Scientist: The target is a bacterial DUF2249 domain-containing protein: MKNDARAGKESPIACDMGAIAPGLRGRHVATGGEVFRAVSEIRELPDGYLFRLPAEPDTLLKTAEFISLERLCCPFLGFTLAAEPEGGPVWLRLTGREGVKEFIREEVGGLLGVAIDWEVAR

The starting minibinder is: SGEAERIFETIKYYLENGVNEGQAYQLIMKLVRLYLEAGEFDKAKESIRELMEIAEKKGDEDLLIMLNFHYGRAQEVKEEYERRQ

In silico complex, binder last:
Amino acid sequence: MKNDARAGKESPIACDMGAIAPGLRGRHVATGGEVFRAVSEIRELPDGYLFRLPAEPDTLLKTAEFISLERLCCPFLGFTLAAEPEGGPVWLRLTGREGVKEFIREEVGGLLGVAIDWEVAR
Amino acid sequence: SGEAERIFETIKYYLENGVNEGQAYQLIMKLVRLYLEAGEFDKAKESIRELMEIAEKKGDEDLLIMLNFHYGRAQEVKEEYERRQ
């Protein structure tokens, strides 16, 4: 009899920098910091956070680079990258199961080194 | 604070002994956050410089990239704080 009551093969909600090749870890931290440093608005979602990013040409490339490595060390995160038409903003959505919102707050705060107001849309 | 000093010593131990190096990255981010939230900008920069010395001795260029980012960020936050004073 299988025990299907468990959440299956869910990764623990904890960053595993070891899943990133050693030569890419520091670059990944710097890239993440640059992405979140540019955030102008944060919106709370039922299952995560939505971040408004600049409508600059490099935003999509840099954010995609962040996602490509972040999904290795944080496989429990869901990522959505969206660009609005007519030069509108870029949005990064981070989502996940229970506990992920606390993780997102801790990680982004660590990348930026400052307190962030997580409960108010800008 | 005592928490920040304990974290700093843990980071140094991990780096100097080559253990839990992935976790050391997470602890560095936490340390920097603790110092900057407390307005202890010079402590943050001094701690980062000590970690840079360790990274240089180890030839760890990847860690130096991270530490340079955090050093610059700490300086930015310090300058913003001082402009508001």

Colleague: All structures and binding effects here are computed, not measured.

Scientist: The first mutant has leucine in place of Arg33 and phenylalanine in place of Asp62. Arg33 forms a salt bridge with target Glu106, and Asp62 hydrogen-bonds to the target backbone at Arg25 and Gly26. Better, worse or a tie?

Colleague: Far worse, by prediction, so the start remains the running best. No reliable binding pose emerges. Losing both polar anchors is a plausible cause, but their effects can't be separated.

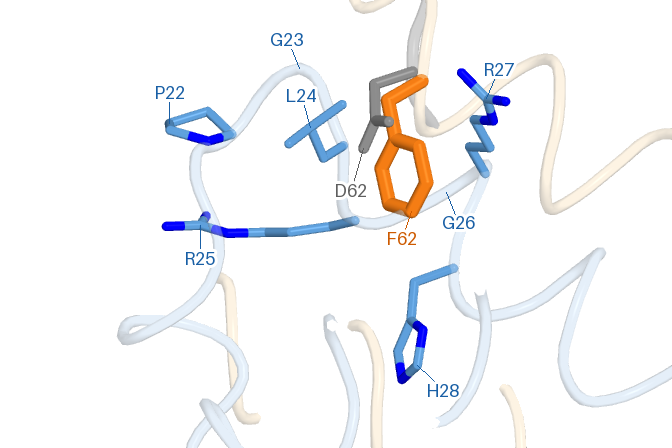
Phenylalanine in place of Asp62, overlaid on the earlier pose near target Arg25 and Gly26, with the old side chain gray, the new orange and the target blue. Each close-up shows one of several predicted models, with close polar atoms joined by dashes; only those that persist from model to model count as bonds in the text.

Scientist: Take serine in place of Glu46, which has no steady target contact, and leucine in place of Val77, which rests against target Val114. A gain or a loss?

Colleague: A predicted gain, and both edits enter the running best. Leu77 still meets Val114, and binder Glu37 gains a hydrogen bond to the backbone of target Ala115. The longer hydrophobic side chain may fit better, though serine could also contribute.

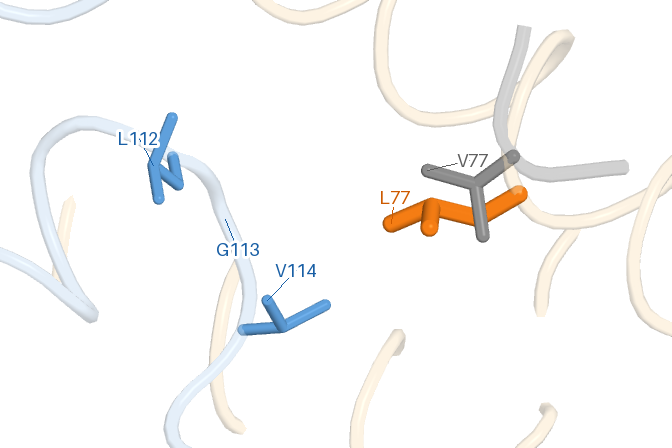
Leucine in place of Val77, beside target Leu112, Gly113 and Val114.

Scientist: Consider glutamate in place of Asp62 and isoleucine in place of Phe69. Asp62 now bonds to the target backbone from Arg25 to Arg27, and Phe69 covers target Ala30, Gly33 and Glu34. Would this mature affinity?

Colleague: No, predicted affinity erodes sharply, and neither edit stays. The binder can't be placed with confidence. Glutamate may overshoot the backbone site, or isoleucine may cover the target helix less well than a flat ring.

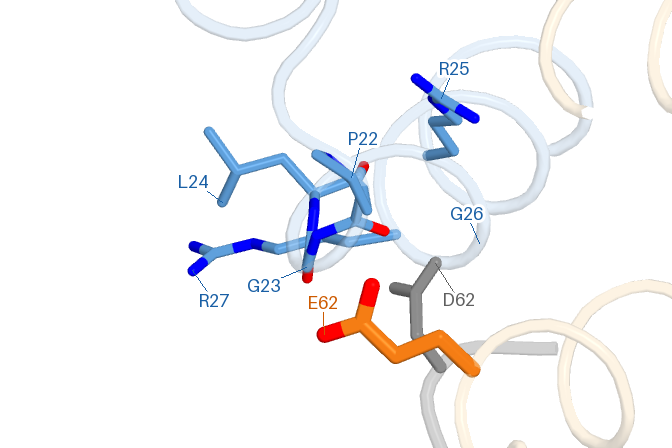
Glutamate in place of Asp62, near target Pro22 through Arg27.

Scientist: Would histidine in place of Asp62 alone, at that same stretch of backbone, be a step backward?

Colleague: Yes, modelled binding worsens greatly, so aspartate stays. This single edit is enough to leave the pose uncertain. Backbone NH groups at the start of a helix favor a small, negatively charged acceptor, a role histidine probably fills poorly.

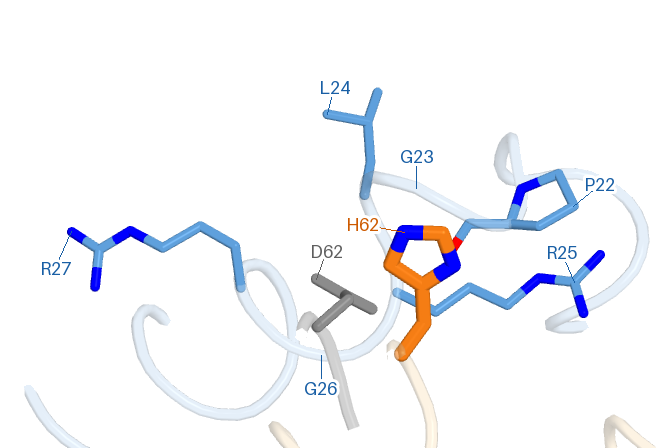
Histidine in place of Asp62, near target Pro22 through Arg27.

Scientist: Binder Ile65 only grazes target Gly26, Arg27 and Ala30. Does methionine in place of Ile65 cost us anything?

Colleague: Yes, a great deal of predicted binding, so it is dropped. Methionine settles against Gly26 and Arg27, but binder Arg33 loses its salt bridge and backbone hydrogen bond with target Glu106. The longer side chain may shift the binder, trading a distant anchor for local packing.

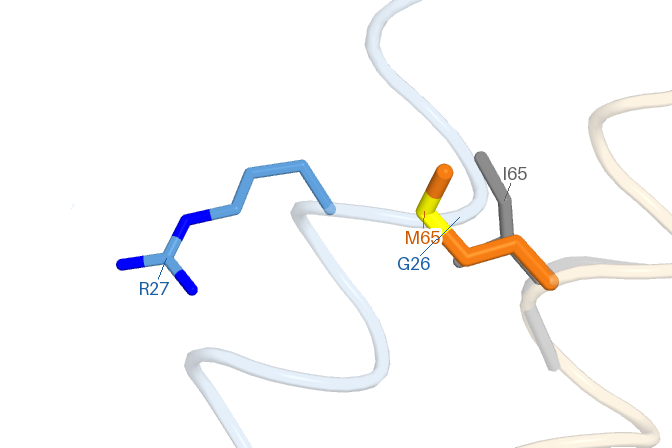
Methionine in place of Ile65, by target Gly26 and Arg27, with the old binder overlaid on the new pose.

Scientist: Binder His70 lightly touches target Val29, Gly110 and Leu111. How would you tag phenylalanine in place of His70: better, worse or tie?

Colleague: Better in the prediction, and it joins the running best. Phe70 packs against Val29 and Leu111. A nonpolar ring probably suits these hydrophobic residues better than histidine, whose nitrogens need polar partners when buried.

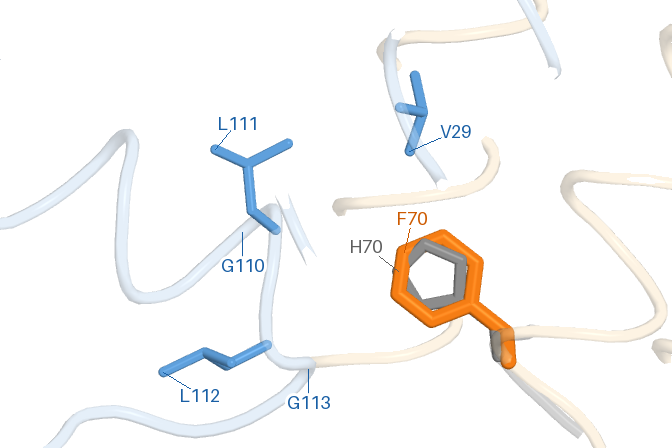
Phenylalanine in place of His70, beside target Val29 and Leu111.

Scientist: Next come methionine in place of Glu21 and isoleucine in place of Arg33. Glu21 brushes target Arg25, while Arg33 holds target Glu106 and lies against Gly109, Gly113 and Ala115. Gain or loss, in your view?

Colleague: A computed loss, so both are set aside. Met21 still only brushes Arg25. Ile33 meets target Gly110 but can't bond to Glu106, and binder Glu37 lets go of target Val114 and Ala115. Those missing contacts are the likelier cause, though neither edit is isolated.

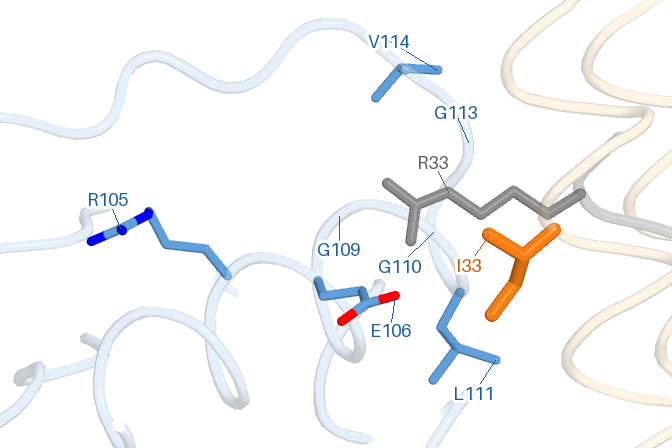
Isoleucine in place of Arg33, near target Glu106, Gly109 and Gly110.

Scientist: Binder Met66 sits against target Gly26 and Val29. Would leucine in place of Met66 count as affinity-maturing?

Colleague: No, it erodes expected affinity, and methionine stays. Leucine touches the same two residues, while binder Tyr25 loses contact with target Met17. The local contacts don't explain the drop; perhaps a branched side chain adapts less easily here.

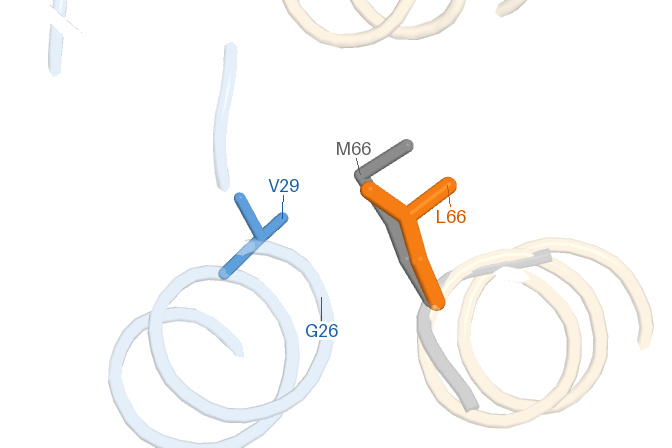
Leucine in place of Met66, beside target Gly26 and Val29.

Scientist: This mutant has isoleucine in place of Val32, glutamate in place of Asp62 and aspartate in place of Glu76. Val32 skims target Gly113, Asp62 has its backbone bonds plus a salt bridge to target Arg27, and Glu76 pairs with target Arg37. A step backward?

Colleague: Yes, a large one for predicted binding, and none is kept. Ile32 still skims Gly113 and both salt bridges survive, but Glu62 lacks the bond to target Arg25, and binder Leu77 leaves target Val114. Poorer geometry at position 62 would fit the earlier mutants, although any of the three edits could contribute.

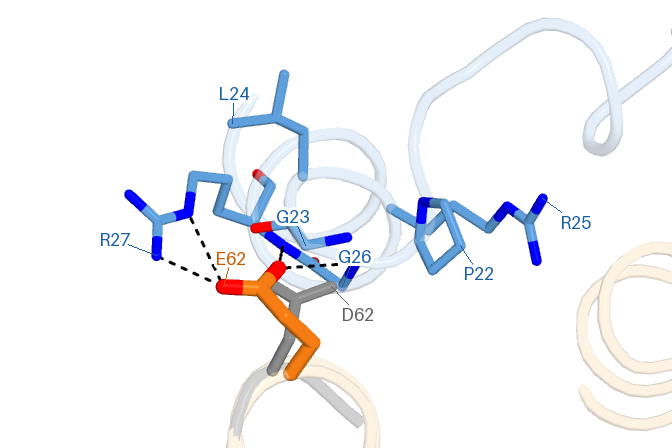
Glutamate in place of Asp62, near target Arg25, Gly26 and Arg27.

Scientist: What about glycine in place of Arg33, the partner of target Glu106, and methionine in place of Arg73? Arg73 bonds to the backbone of target Leu112 but sits near the like charge of target Arg37. Is there a cost?

Colleague: Yes, modelled binding falls, so both arginines stay. Met73 contacts target Arg37 and Leu111, but the new glycine makes no lasting contact, and binder Glu37 again loses its hold. Any relief from repulsion is probably outweighed by the lost polar bonds or by glycine loosening the helix.

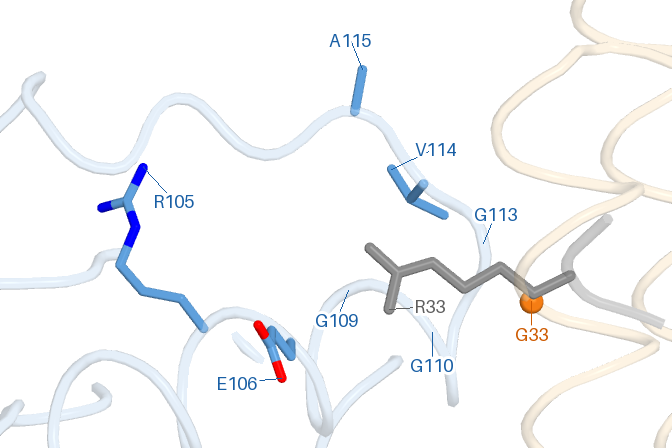
Glycine in place of Arg33, near target Glu106, Gly109 and Ala115.

Scientist: Now take lysine in place of Gly22, threonine in place of Asp62 and leucine in place of Ile65. Gly22 just reaches target Met17, Gly18 and Arg25, Asp62 grips its backbone site, and Ile65 leans on target Arg27. Better, worse or tie?

Colleague: Predicted to be far worse, leaving the running best unchanged. There is no trustworthy pose to read contacts from. Replacing Asp62 is again a suspect, but the other edits aren't cleared.

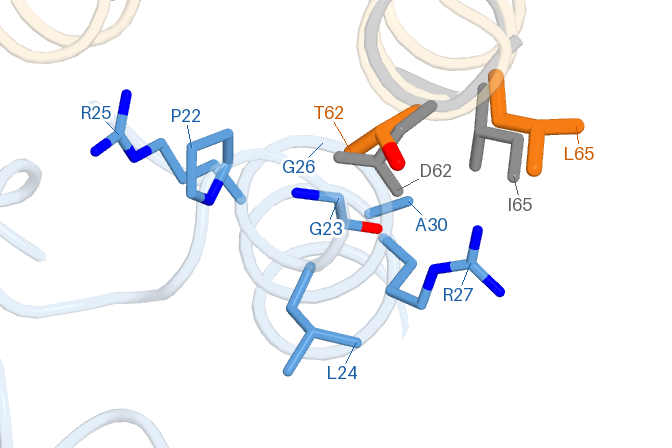
Threonine in place of Asp62 and leucine in place of Ile65, overlaid on the earlier pose near target Pro22 through Arg27 and Ala30.

Scientist: Binder Glu37 touches target Val114 and bonds to the backbone of Ala115. Is lysine in place of Glu37 a gain or a loss?

Colleague: A gain, as computed, making this the running best. Lys37 trades those contacts for a salt bridge with target Glu106. Binder Gln26 picks up target Asp16, and binder Met29 exchanges target Val29 for Met17 and Leu111. The new charge pair may explain the gain, even though binder Arg33 loses its backbone bond.

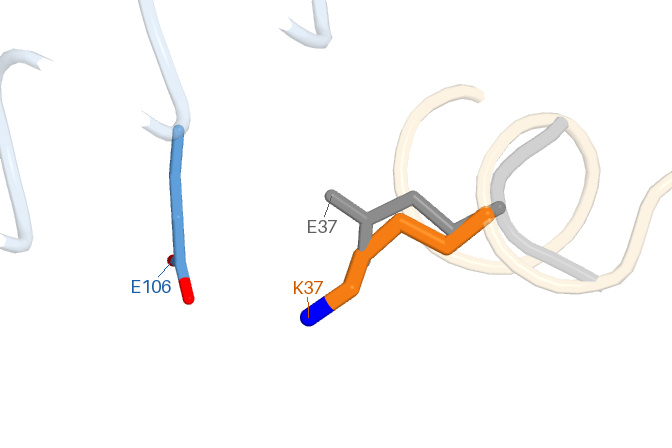
Lysine in place of Glu37, by target Glu106, with the old binder overlaid on the new pose.

Scientist: Suppose we have arginine in place of Glu16, alanine in place of Gly22 and glutamate in place of Lys37. Glu16 has no steady target contact, Gly22 grazes the area around target Met17, and Lys37 has that salt bridge. Does affinity mature?

Colleague: No, predicted affinity stays about flat, and the running best stands. Arg16 finds no steady partner, Ala22 nestles against Met17, and Glu37 recovers its old contacts. Binder Tyr25 and Gln26 each lose an interaction with Met17, so gains and losses may cancel.

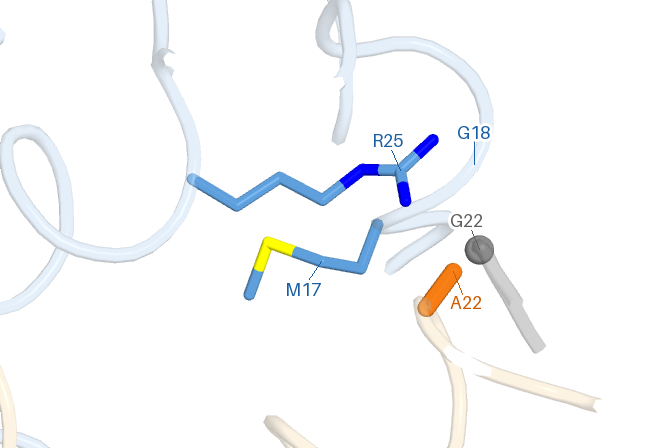
Alanine in place of Gly22, near target Met17, Gly18 and Arg25.

Scientist: Take alanine in place of Gly22 and glutamate in place of Lys37 again, now with asparagine in place of Leu36, which hardly reaches target Gly110. Is that a step backward?

Colleague: No, a predicted step forward, and all three enter the running best. Ala22 meets target Met17, Glu37 holds target Val114 and Ala115, and Asn36 hydrogen-bonds to the backbone of target Gly113. Comparison with the previous mutant points to asparagine, whose amide suits exposed backbone, although the two also differ at position 16.

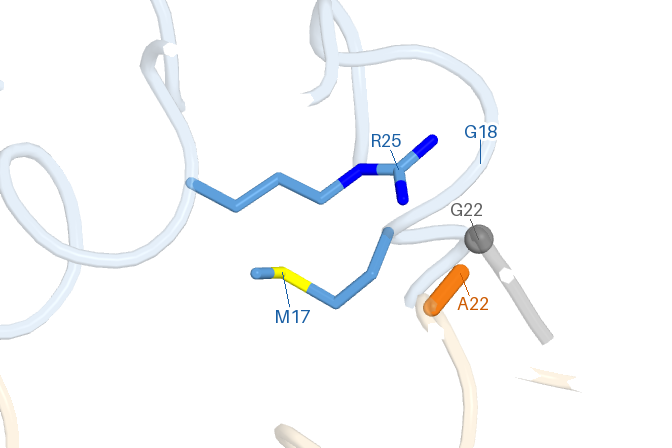
Alanine in place of Gly22, with target Met17, Gly18 and Arg25.

Scientist: Do tyrosine in place of Phe69 and glutamate in place of Gln75 cost us anything? Phe69 lies over target Ala30, Gly33 and Glu34, while Gln75 has no regular target partner.

Colleague: No, computed binding holds about level, and neither is adopted. Tyr69 keeps Ala30 and Gly33, reaches target Arg37 and bonds to the backbone of target Leu111. Glu75 stays out of steady contact. Binder Phe70 loses its packing against Leu111, which may offset the new bond.

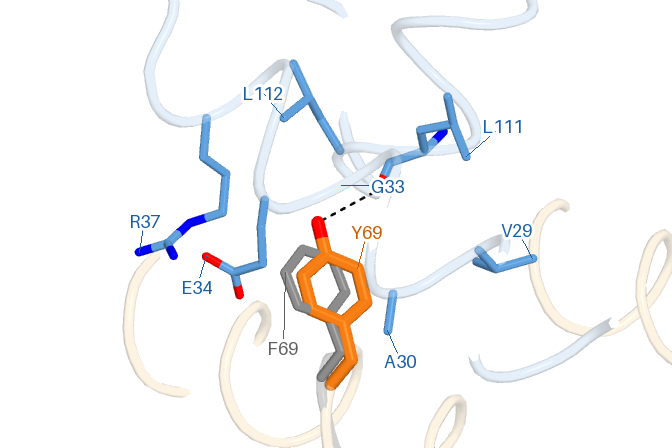
Tyrosine in place of Phe69, near target Ala30, Gly33, Arg37 and Leu111.

Scientist: And valine in place of Ile65, which rests on target Arg27: better, worse or tie?

Colleague: A predicted tie, so isoleucine stays. Valine only skims target Gly26, Arg27 and Ala30. Together with the methionine result, this suggests the position tolerates a shorter side chain more readily than a longer one.

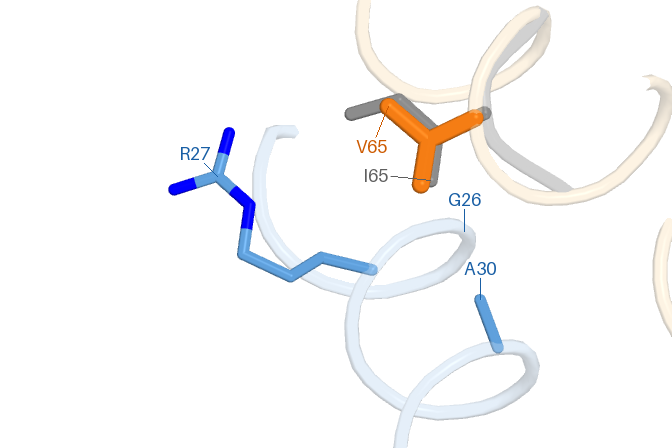
Valine in place of Ile65, near target Gly26, Arg27 and Ala30.

Scientist: Which design is best overall?

Colleague: The one carrying Ala22, Asn36, Ser46, Phe70 and Leu77, with Glu37 restored. It has a confidently modelled interface and is predicted to bind far better than the start: SGEAERIFETIKYYLENGVNEAQAYQLIMKLVRLYNEAGEFDKAKSSIRELMEIAEKKGDEDLLIMLNFFYGRAQELKEEYERRQ

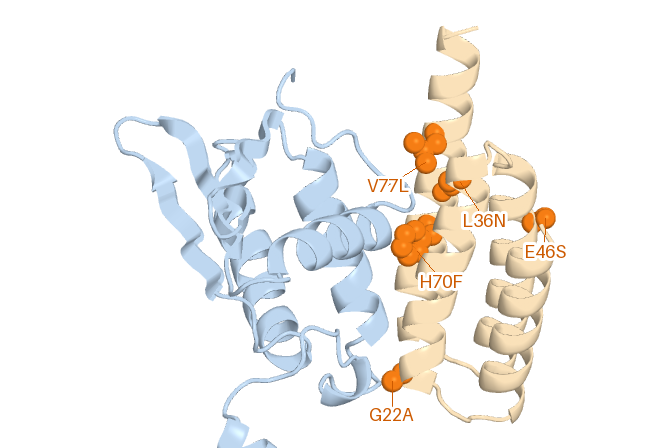
The whole final complex, with the target pale blue, the binder pale orange and side chains that differ from the start as orange spheres.

Scientist: What does this target want from a binder?

Colleague: The predictions favor two polar anchors with hydrophobic packing between them. Binder Asp62 bonds to the target backbone from Arg25 to Arg27, and binder Arg33 pairs with target Glu106. Every mutant replacing either fares worse, though Arg33 is never changed alone.

On the binder's fourth helix, they favor flexible Met66 against target Val29, an aromatic ring at 69 over target Ala30 and Gly33, and Phe70 against target Val29 and Leu111. Leu77 beside target Val114 is favored too, as are the second helix's small Ala22 at target Met17 and polar Asn36 at target Gly113, though each arrives with other edits. Binder position 37 can use either lysine to reach target Glu106 or glutamate to reach the backbone of target Ala115.

The predictions argue against methionine at binder position 65, leucine at 66, and trading either polar anchor for a nonpolar side chain.